# Reading a binder interface: sixteen rounds of replacements against a Rickettsia resistance kinase

Target, aminoglycoside/hydroxyurea antibiotic resistance kinase from Rickettsia (possibly one domain of it): MFYQGIKITGYQNNKPIILKLSFAAQDLVNEAEALKAFSGFGAVAILAQKDNALLLERAVSSISLKEYSSDNKIAIACKVMSVLHKASVPKIHHFPNIKDQLKALDKEWDLPKTYLQKARKLRDELLQNSEPQILLHGDLHHENILQNDKQWVVIDPKRVIGYPINEVCAFIMV

Starting binder, a 66-residue minibinder: DELERIYEAAKRLKTRAEKIRYVSRQMRRNIFRLAGGREEYSREEIEALIDLAPRFVRLQDRVLNS

Modelled complex:
Amino acid sequence: MFYQGIKITGYQNNKPIILKLSFAAQDLVNEAEALKAFSGFGAVAILAQKDNALLLERAVSSISLKEYSSDNKIAIACKVMSVLHKASVPKIHHFPNIKDQLKALDKEWDLPKTYLQKARKLRDELLQNSEPQILLHGDLHHENILQNDKQWVVIDPKRVIGYPINEVCAFIMV
Amino acid sequence: DELERIYEAAKRLKTRAEKIRYVSRQMRRNIFRLAGGREEYSREEIEALIDLAPRFVRLQDRVLNS
Repeated sequence: MFYQGIKITGYQNNKPIILKLSFAAQDLVNEAEALKAFSGFGAVAILAQKDNALLLERAVSSISLKEYSSDNKIAIACKVMSVLHKASVPKIHHFPNIKDQLKALDKEWDLPKTYLQKARKLRDELLQNSEPQILLHGDLHHENILQNDKQWVVIDPKRVIGYPINEVCAFIMV
Repeated sequence: DELERIYEAAKRLKTRAEKIRYVSRQMRRNIFRLAGGREEYSREEIEALIDLAPRFVRLQDRVLNS
């Protein structure tokens, strides 16, 4: 297993940048795919990409929603979600789908049988949803929502296909 | 030539995990030596940093396949 990447922050031509370098090229490729899909919908922009490197525009001040001292954090997160969720799912993609992830409940687990049965029932009820699935950030917690001047941008999308309710869990649990 | 010294040192380590950790630490050291303490980067400096990462990936592959 390779180690986590390296981040370098600074400026290029007076533009704030962050350079990500990693032995795990696929992780950066996955992040870049997600950022491209969210282009223009509140995610940080890609400036350059290579196999083991991803150069991004960097938010300034970079204060995260976790550090922010205002009472309106929930309203900010909702606004961010509403903008992000307008992005189209790419026609050709390999993004994980919440439906496939929930198939893991069909495996045998060392859990009380009644809890597993309840979880499977809840999954089946969720999967009866006929609404179109959307592109989710997939890990949208307080530390991934950063202040950029007077606006808010997201970082580190995980690119999951699912329903809007699926996005809320990461924010609530943090 | 520094990469070759890193290769020889990593090859002598006993486990795959030790080899990976050592090469990764050397990559970080070299990246921050080239980049550390700077606020402004030229295109050439960014390109040099970008090109350094795959060299260490290839080095690690050499170590793990030796």

All structures and binding outcomes discussed here were predicted by computer; none were measured in a lab.

The site on the target was mostly strand. I6, I8, L19 and L21 gave it a greasy floor, and F23, on a neighboring loop, added an aromatic ring. Y11, Q12, N13 and N14 formed a more polar edge, with K50 and R58 supplying positive charge nearby.

The starting binder covered this with two helices and the loop between them. On helix 2, V23, M27 and I31 faced I6, I8, L21 and F23. In the loop, E39 and Y41 paired backbone to backbone with Y11, while the E40 side chain hydrogen-bonded to the backbone of N13. On helix 3, L49, I50, A53, F56 and V57 covered L19, L21 and F23. Each round below was tried on the best design so far, called the reference.

## 1. S24G+M27S

It seems that S24G+M27S, when placed in the starting design, was favorable to predicted binding, and the pair became the reference. Both positions are on helix 2 of the binder. S24 had only grazed the target's Y3 and F23, and G24 made no steady contact. M27 had rested on I6 and F23; the smaller S27 kept only F23. The binder's I31 also lost its contact with I8. Fewer contacts don't explain a gain, and the two replacements weren't separated.

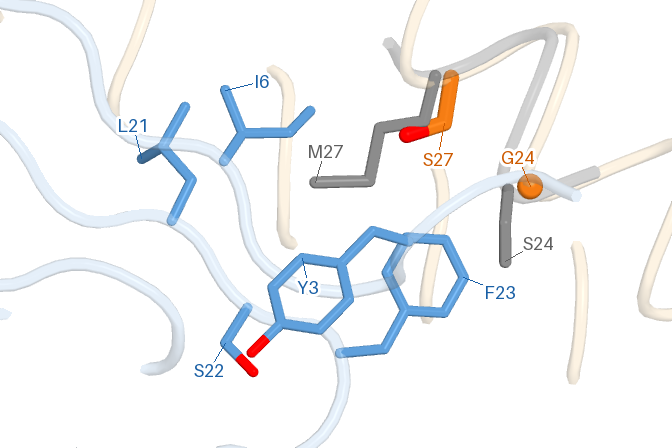
Close-up of S24G+M27S, with the old side chains in gray, the new ones in orange and the target's Y3, I6, L21, S22 and F23 in blue. Each close-up shows one of several predicted models, with close polar atoms joined by dashes; the discussion ignores those that don't recur across predictions.

## 2. Y41N+I50V

For Y41N+I50V, predicted binding to the target was far lower, so the reference stayed put. Y41, in the binder's loop, had packed against I8 and G10 and paired with Y11 through its backbone. I50, on helix 3, had covered L19, K50 and the target's A53. The variant had no reliable predicted placement, so its new contacts are unknown. Asparagine swaps an aromatic ring for a small polar group, which may have hurt, but I50V came along and the blame can't be divided.

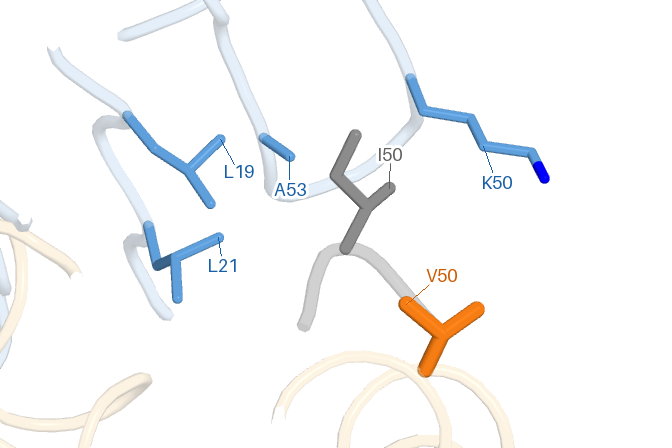
Close-up of I50V, laid onto the earlier design's pose, with the target's L19, L21, K50 and A53.

## 3. A53N

In the A53N variant, the predicted interaction with the target was greatly weakened, and the reference didn't change. The binder's A53 sits on helix 3, where its small side chain touched the target's L21. With N53 the model couldn't settle on a trustworthy pose. A likely reason is polarity: an amide next to leucine gives up water without an obvious partner in return.

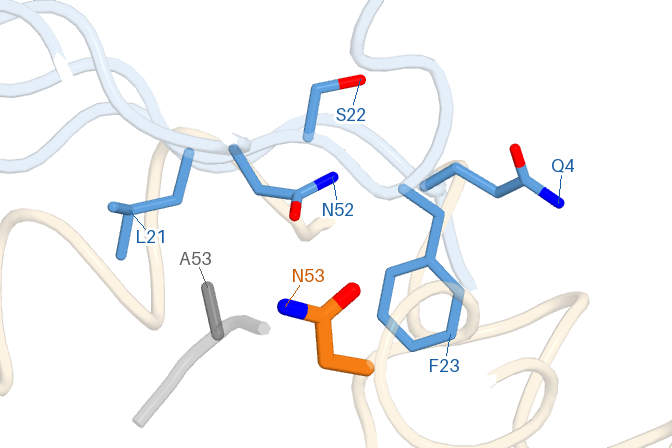
Close-up of A53N, laid onto the earlier design's pose, with the target's Q4, L21, S22, F23 and N52.

## 4. E39R

It seems that E39R was favorable to binding in the model when placed in the reference, and it was carried forward. Residue 39 is in the binder's loop. Its backbone hydrogen bond with Y11 survived, although the side chain's packing on Y11 did not. Next door, the binder's R38 gained a hydrogen bond to T9 but also came near R58, a like charge. These changes pull in different directions, so the contacts don't clearly account for the improvement.

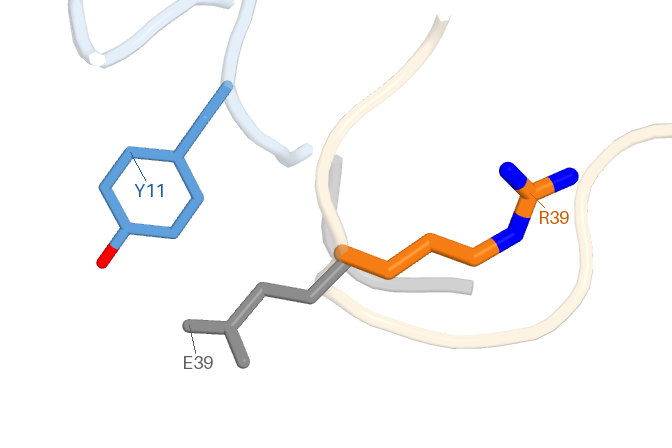
Close-up of E39R, with the target's Y11.

## 5. A53N, on the new reference

For A53N, tried again now that R39 was in place, predicted binding was again far lower, and the reference was kept. The binder's A53 still touched L21 beforehand, and the variant once more lacked a dependable pose. The same inference fits: a polar amide is a poor match for leucine, and the changed loop didn't rescue it.

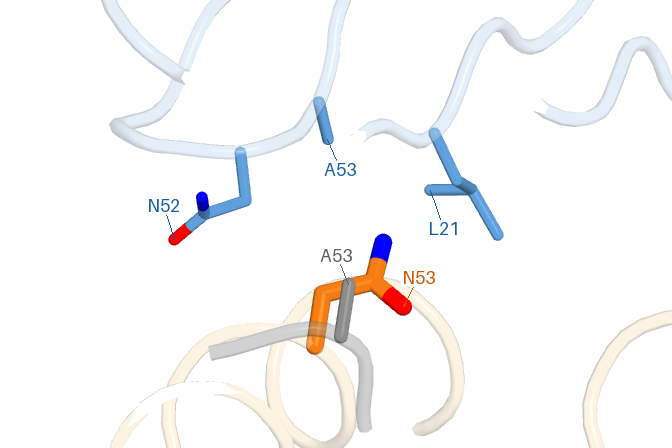
Close-up of A53N, laid onto the earlier design's pose, with the target's L21, N52 and A53.

## 6. P54A

In the P54A variant, the predicted interaction with the target was strengthened, and A54 joined the reference. P54, on helix 3 of the binder, had leaned on the target's N52; A54 had no steady contact of its own. Elsewhere on that helix, I46 picked up L19 and V57 picked up N52. Alanine suits a helix better than proline does, so the helix may have settled more comfortably against the target.

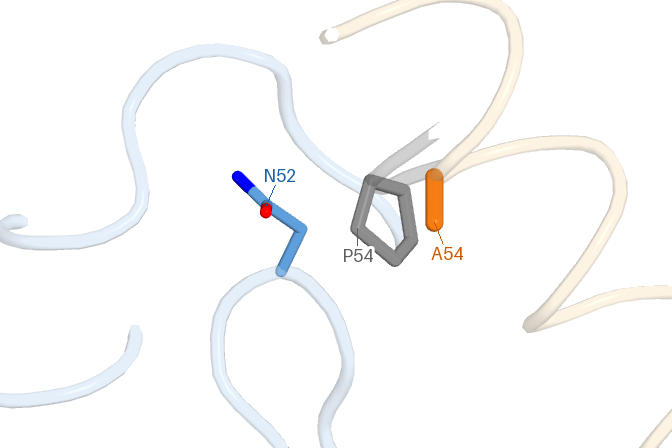
Close-up of P54A, with the target's N52.

## 7. L49M+A53Y

It seems that L49M+A53Y, when placed in the reference, was inconsequential for predicted binding, and it wasn't adopted. Both residues are on helix 3. M49 kept L49's contacts with I8 and L19. Y53 reached well beyond A53's contact with L21, adding I6, S22, F23 and N52 plus a side-chain hydrogen bond to the backbone of F23. The binder's I46 swapped L19 for Q12 and L55. Why so many added contacts brought no gain isn't clear from the structure.

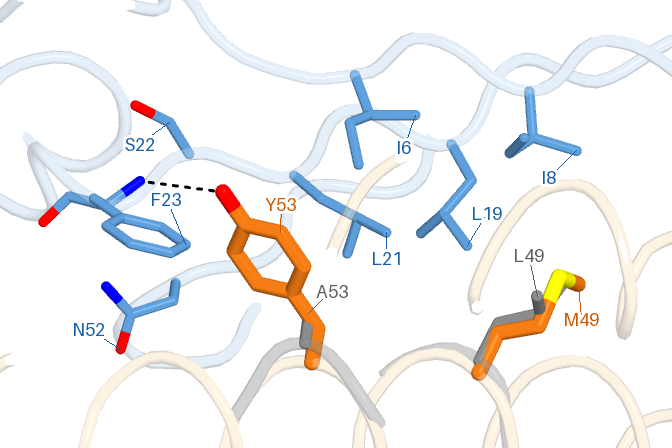
Close-up of L49M+A53Y, with the target's I6, I8, L19, L21, S22, F23 and N52.

## 8. I31Q+V57T

For I31Q+V57T, predicted binding to the target was far lower, and the reference held. I31, on helix 2, had packed against I6 and L21; V57, on helix 3, had covered F23 and N52. No believable pose emerged for the variant. Both replacements put polar groups where hydrophobic ones had been, a plausible cause, though the round can't say which mattered more.

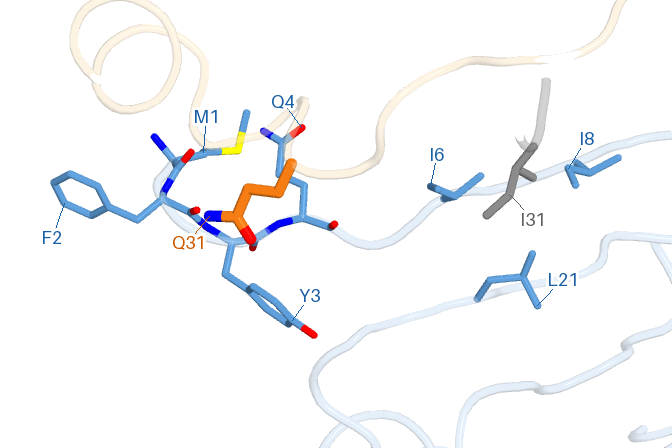
Close-up of I31Q, laid onto the earlier design's pose, with the target's M1, F2, Y3, Q4, I6, I8 and L21.

## 9. R38Q+I46V

In the R38Q+I46V variant, the predicted interaction was preserved at about the same level, and the reference stayed. R38, in the binder's loop, had hydrogen-bonded to T9, touched Y11 and sat near the like-charged R58. Q38 kept only packing on T9. On helix 3, V46 still covered L19, as I46 had. Losing the hydrogen bond may have been offset by removing the charge clash.

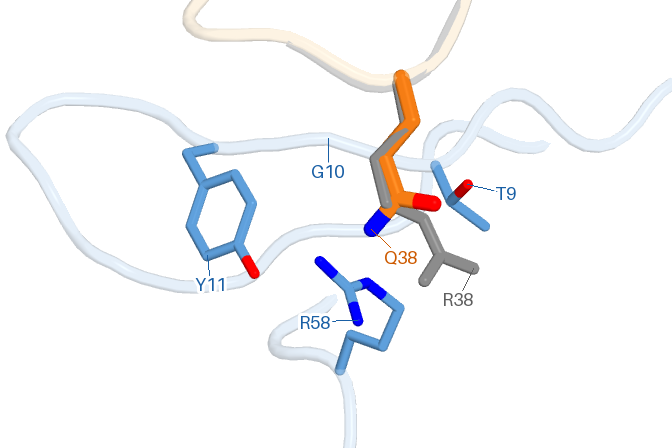
Close-up of R38Q, with the target's T9, G10, Y11 and R58.

## 10. E40R

It seems that E40R, when placed in the reference, was unfavorable to predicted binding, and it was dropped. E40, in the binder's loop, had packed on Y11 and Q12 while its side chain hydrogen-bonded to the backbone of N13 and N14. R40 kept only a hydrogen bond to N14. The longer, oppositely charged side chain probably couldn't replace what the glutamate had been doing. V57, over on helix 3, also lost N52.

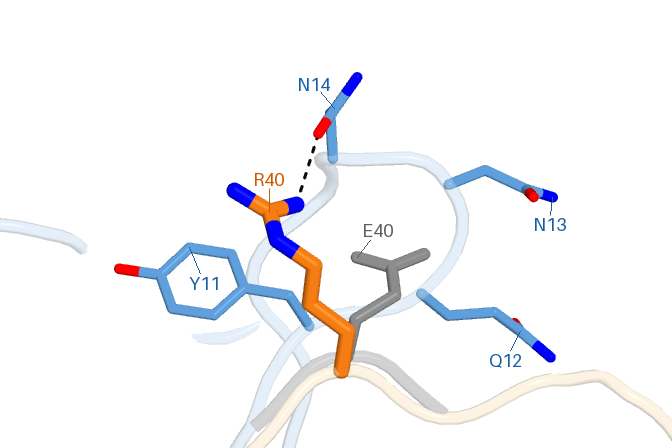
Close-up of E40R, with the target's Y11, Q12, N13 and N14.

## 11. V23I

For V23I, predicted binding was steady, and the reference was unchanged. V23 is on helix 2 of the binder and packed against F23 of the target; I23 did the same. The two side chains are both hydrophobic and differ by one carbon, which probably explains the lack of effect.

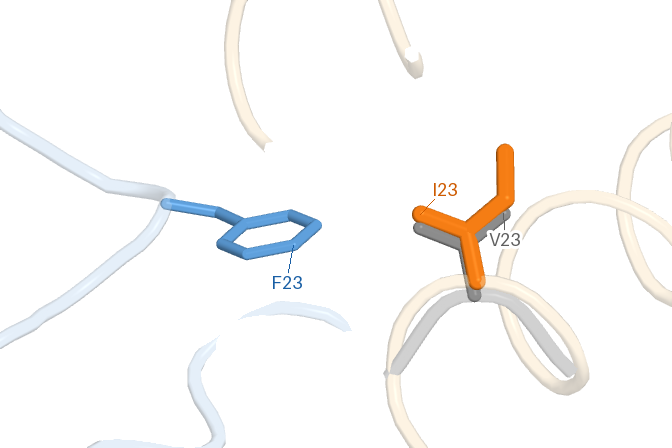
Close-up of V23I, with the target's F23.

## 12. I31W+F56I

In the I31W+F56I variant, the predicted interaction with the target was severely weakened, leaving the reference as it was. I31, on helix 2, had packed on I6 and L21; F56, on helix 3, had packed on F23. The variant's pose couldn't be trusted. Tryptophan is much bulkier than isoleucine and may not have fitted, but F56I also removed an aromatic ring, so the cause remains open.

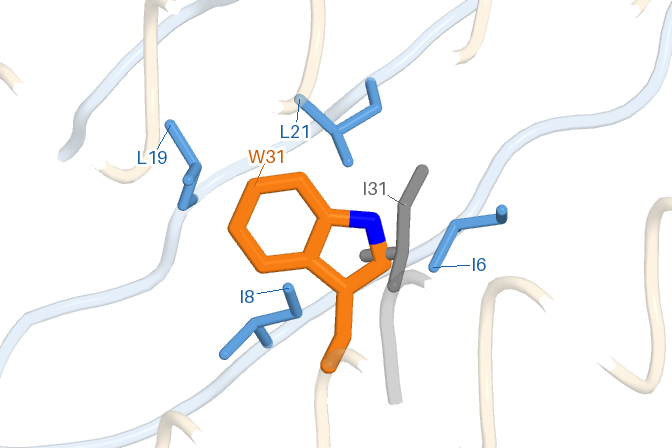
Close-up of I31W, with the target's I6, I8, L19 and L21.

## 13. A53V+F56D

It seems that A53V+F56D was strongly unfavorable to predicted binding when placed in the reference, which was retained. Both sit on helix 3. V53 kept A53's contact with L21 and added F23 and N52. D56 still lay against F23, as F56 had, but with a charged group in place of a ring. That mismatch is a reasonable suspect, though A53V wasn't tested alone. V57 lost N52 as well.

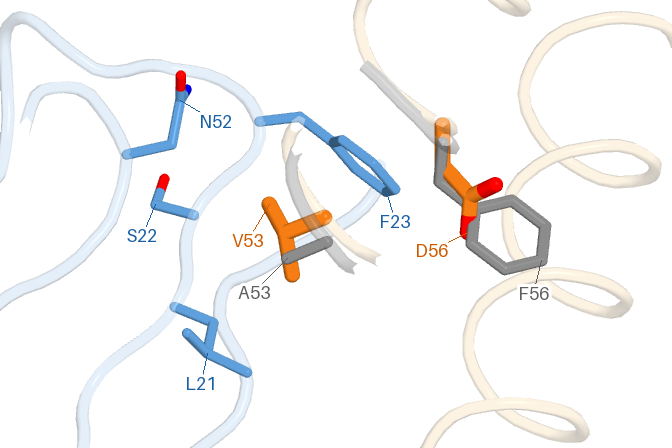
Close-up of A53V+F56D, with the target's L21, S22, F23 and N52.

## 14. G24A

For G24A, predicted binding to the target was about level, and G24 stayed in the reference. This helix 2 position had only brushed F23, and A24 only brushed Y3. R28 gained Y3 while V57 lost N52. One methyl group at the margin of the interface probably had little to act on.

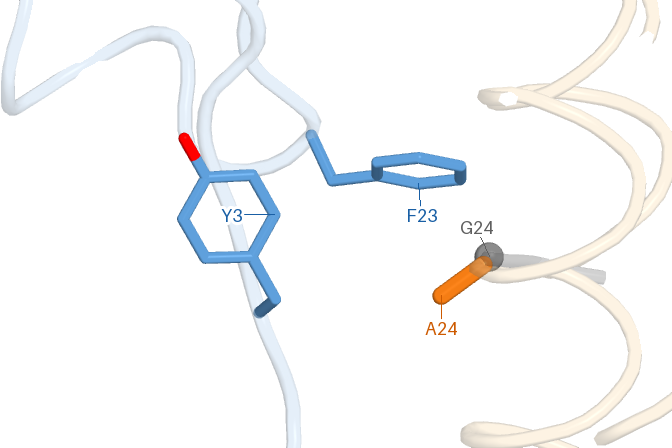
Close-up of G24A, with the target's Y3 and F23.

## 15. V57K

In the V57K variant, the predicted interaction was preserved, and the reference stood. V57, on helix 3, had packed on F23 and N52; K57 kept F23 only. On helix 2, V23 and S27 both lost F23. Lysine's long carbon chain can still cover a ring, which may be why the charge was tolerated.

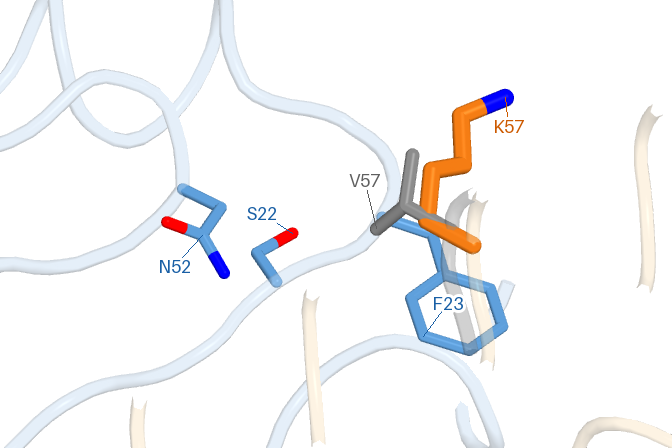
Close-up of V57K, with the target's S22, F23 and N52.

## 16. R38K

It seems that R38K, when placed in the reference, was inconsequential for predicted binding, and it wasn't carried forward. In the binder's loop, R38 had its hydrogen bond to T9, its packing on T9 and Y11, and R58 nearby. K38 merely grazed T9, while the neighboring R39 gained packing on Y11. That new contact may have made up for the loss.

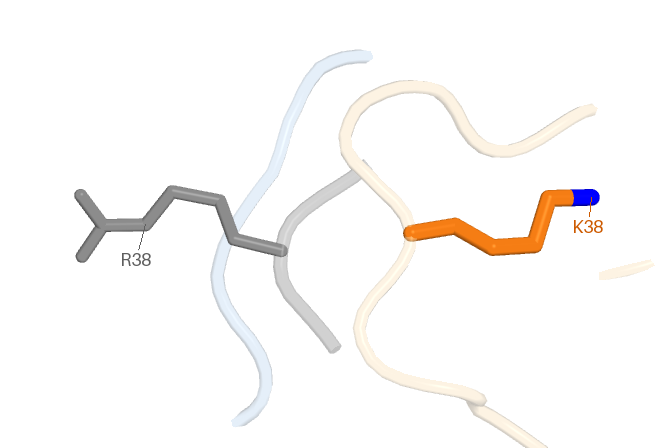
Close-up of R38K, with the old binder laid onto the new pose; no target residue is close enough to be drawn.

## The final design

The overall best was the reference from round 6, carrying S24G, M27S, E39R and P54A. Its predicted binding was far better than the starting design's, and its modelled interface was confident.

Final binder: DELERIYEAAKRLKTRAEKIRYVGRQSRRNIFRLAGGRREYSREEIEALIDLAARFVRLQDRVLNS

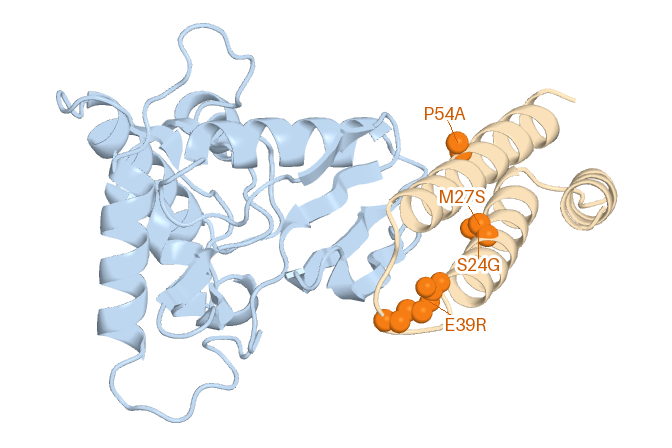
The whole final complex, with the target in pale blue, the binder in pale orange and the side chains that differ from the start as orange spheres.

## What this target wants from a binder

The predictions favored a hydrophobic core facing I6, I8, L19, L21 and F23. On helix 2, I31 is best kept: both glutamine and tryptophan failed there, though each had a partner replacement. Position 23 accepted valine or isoleucine.

On helix 3, position 53 favored small alanine over asparagine, which failed twice alone. Tyrosine was tolerated alongside L49M; valine failed alongside F56D. F56 looks worth keeping as an aromatic, since isoleucine and aspartate both appeared in failures, but neither was tested alone. Position 57 tolerated lysine, and alanine beat proline at 54.

In the loop, E40 had the clearest polar role, and reversing its charge cost predicted binding. Y41 is best left alone, with the doubt that Y41N was only tried with I50V. Arginine was preferred to glutamate at 39, while 38 was forgiving: lysine alone, or glutamine alongside I46V, changed little.

Above all, the predictions advise against putting an amide against L21, and they show that more contacts don't guarantee a better design.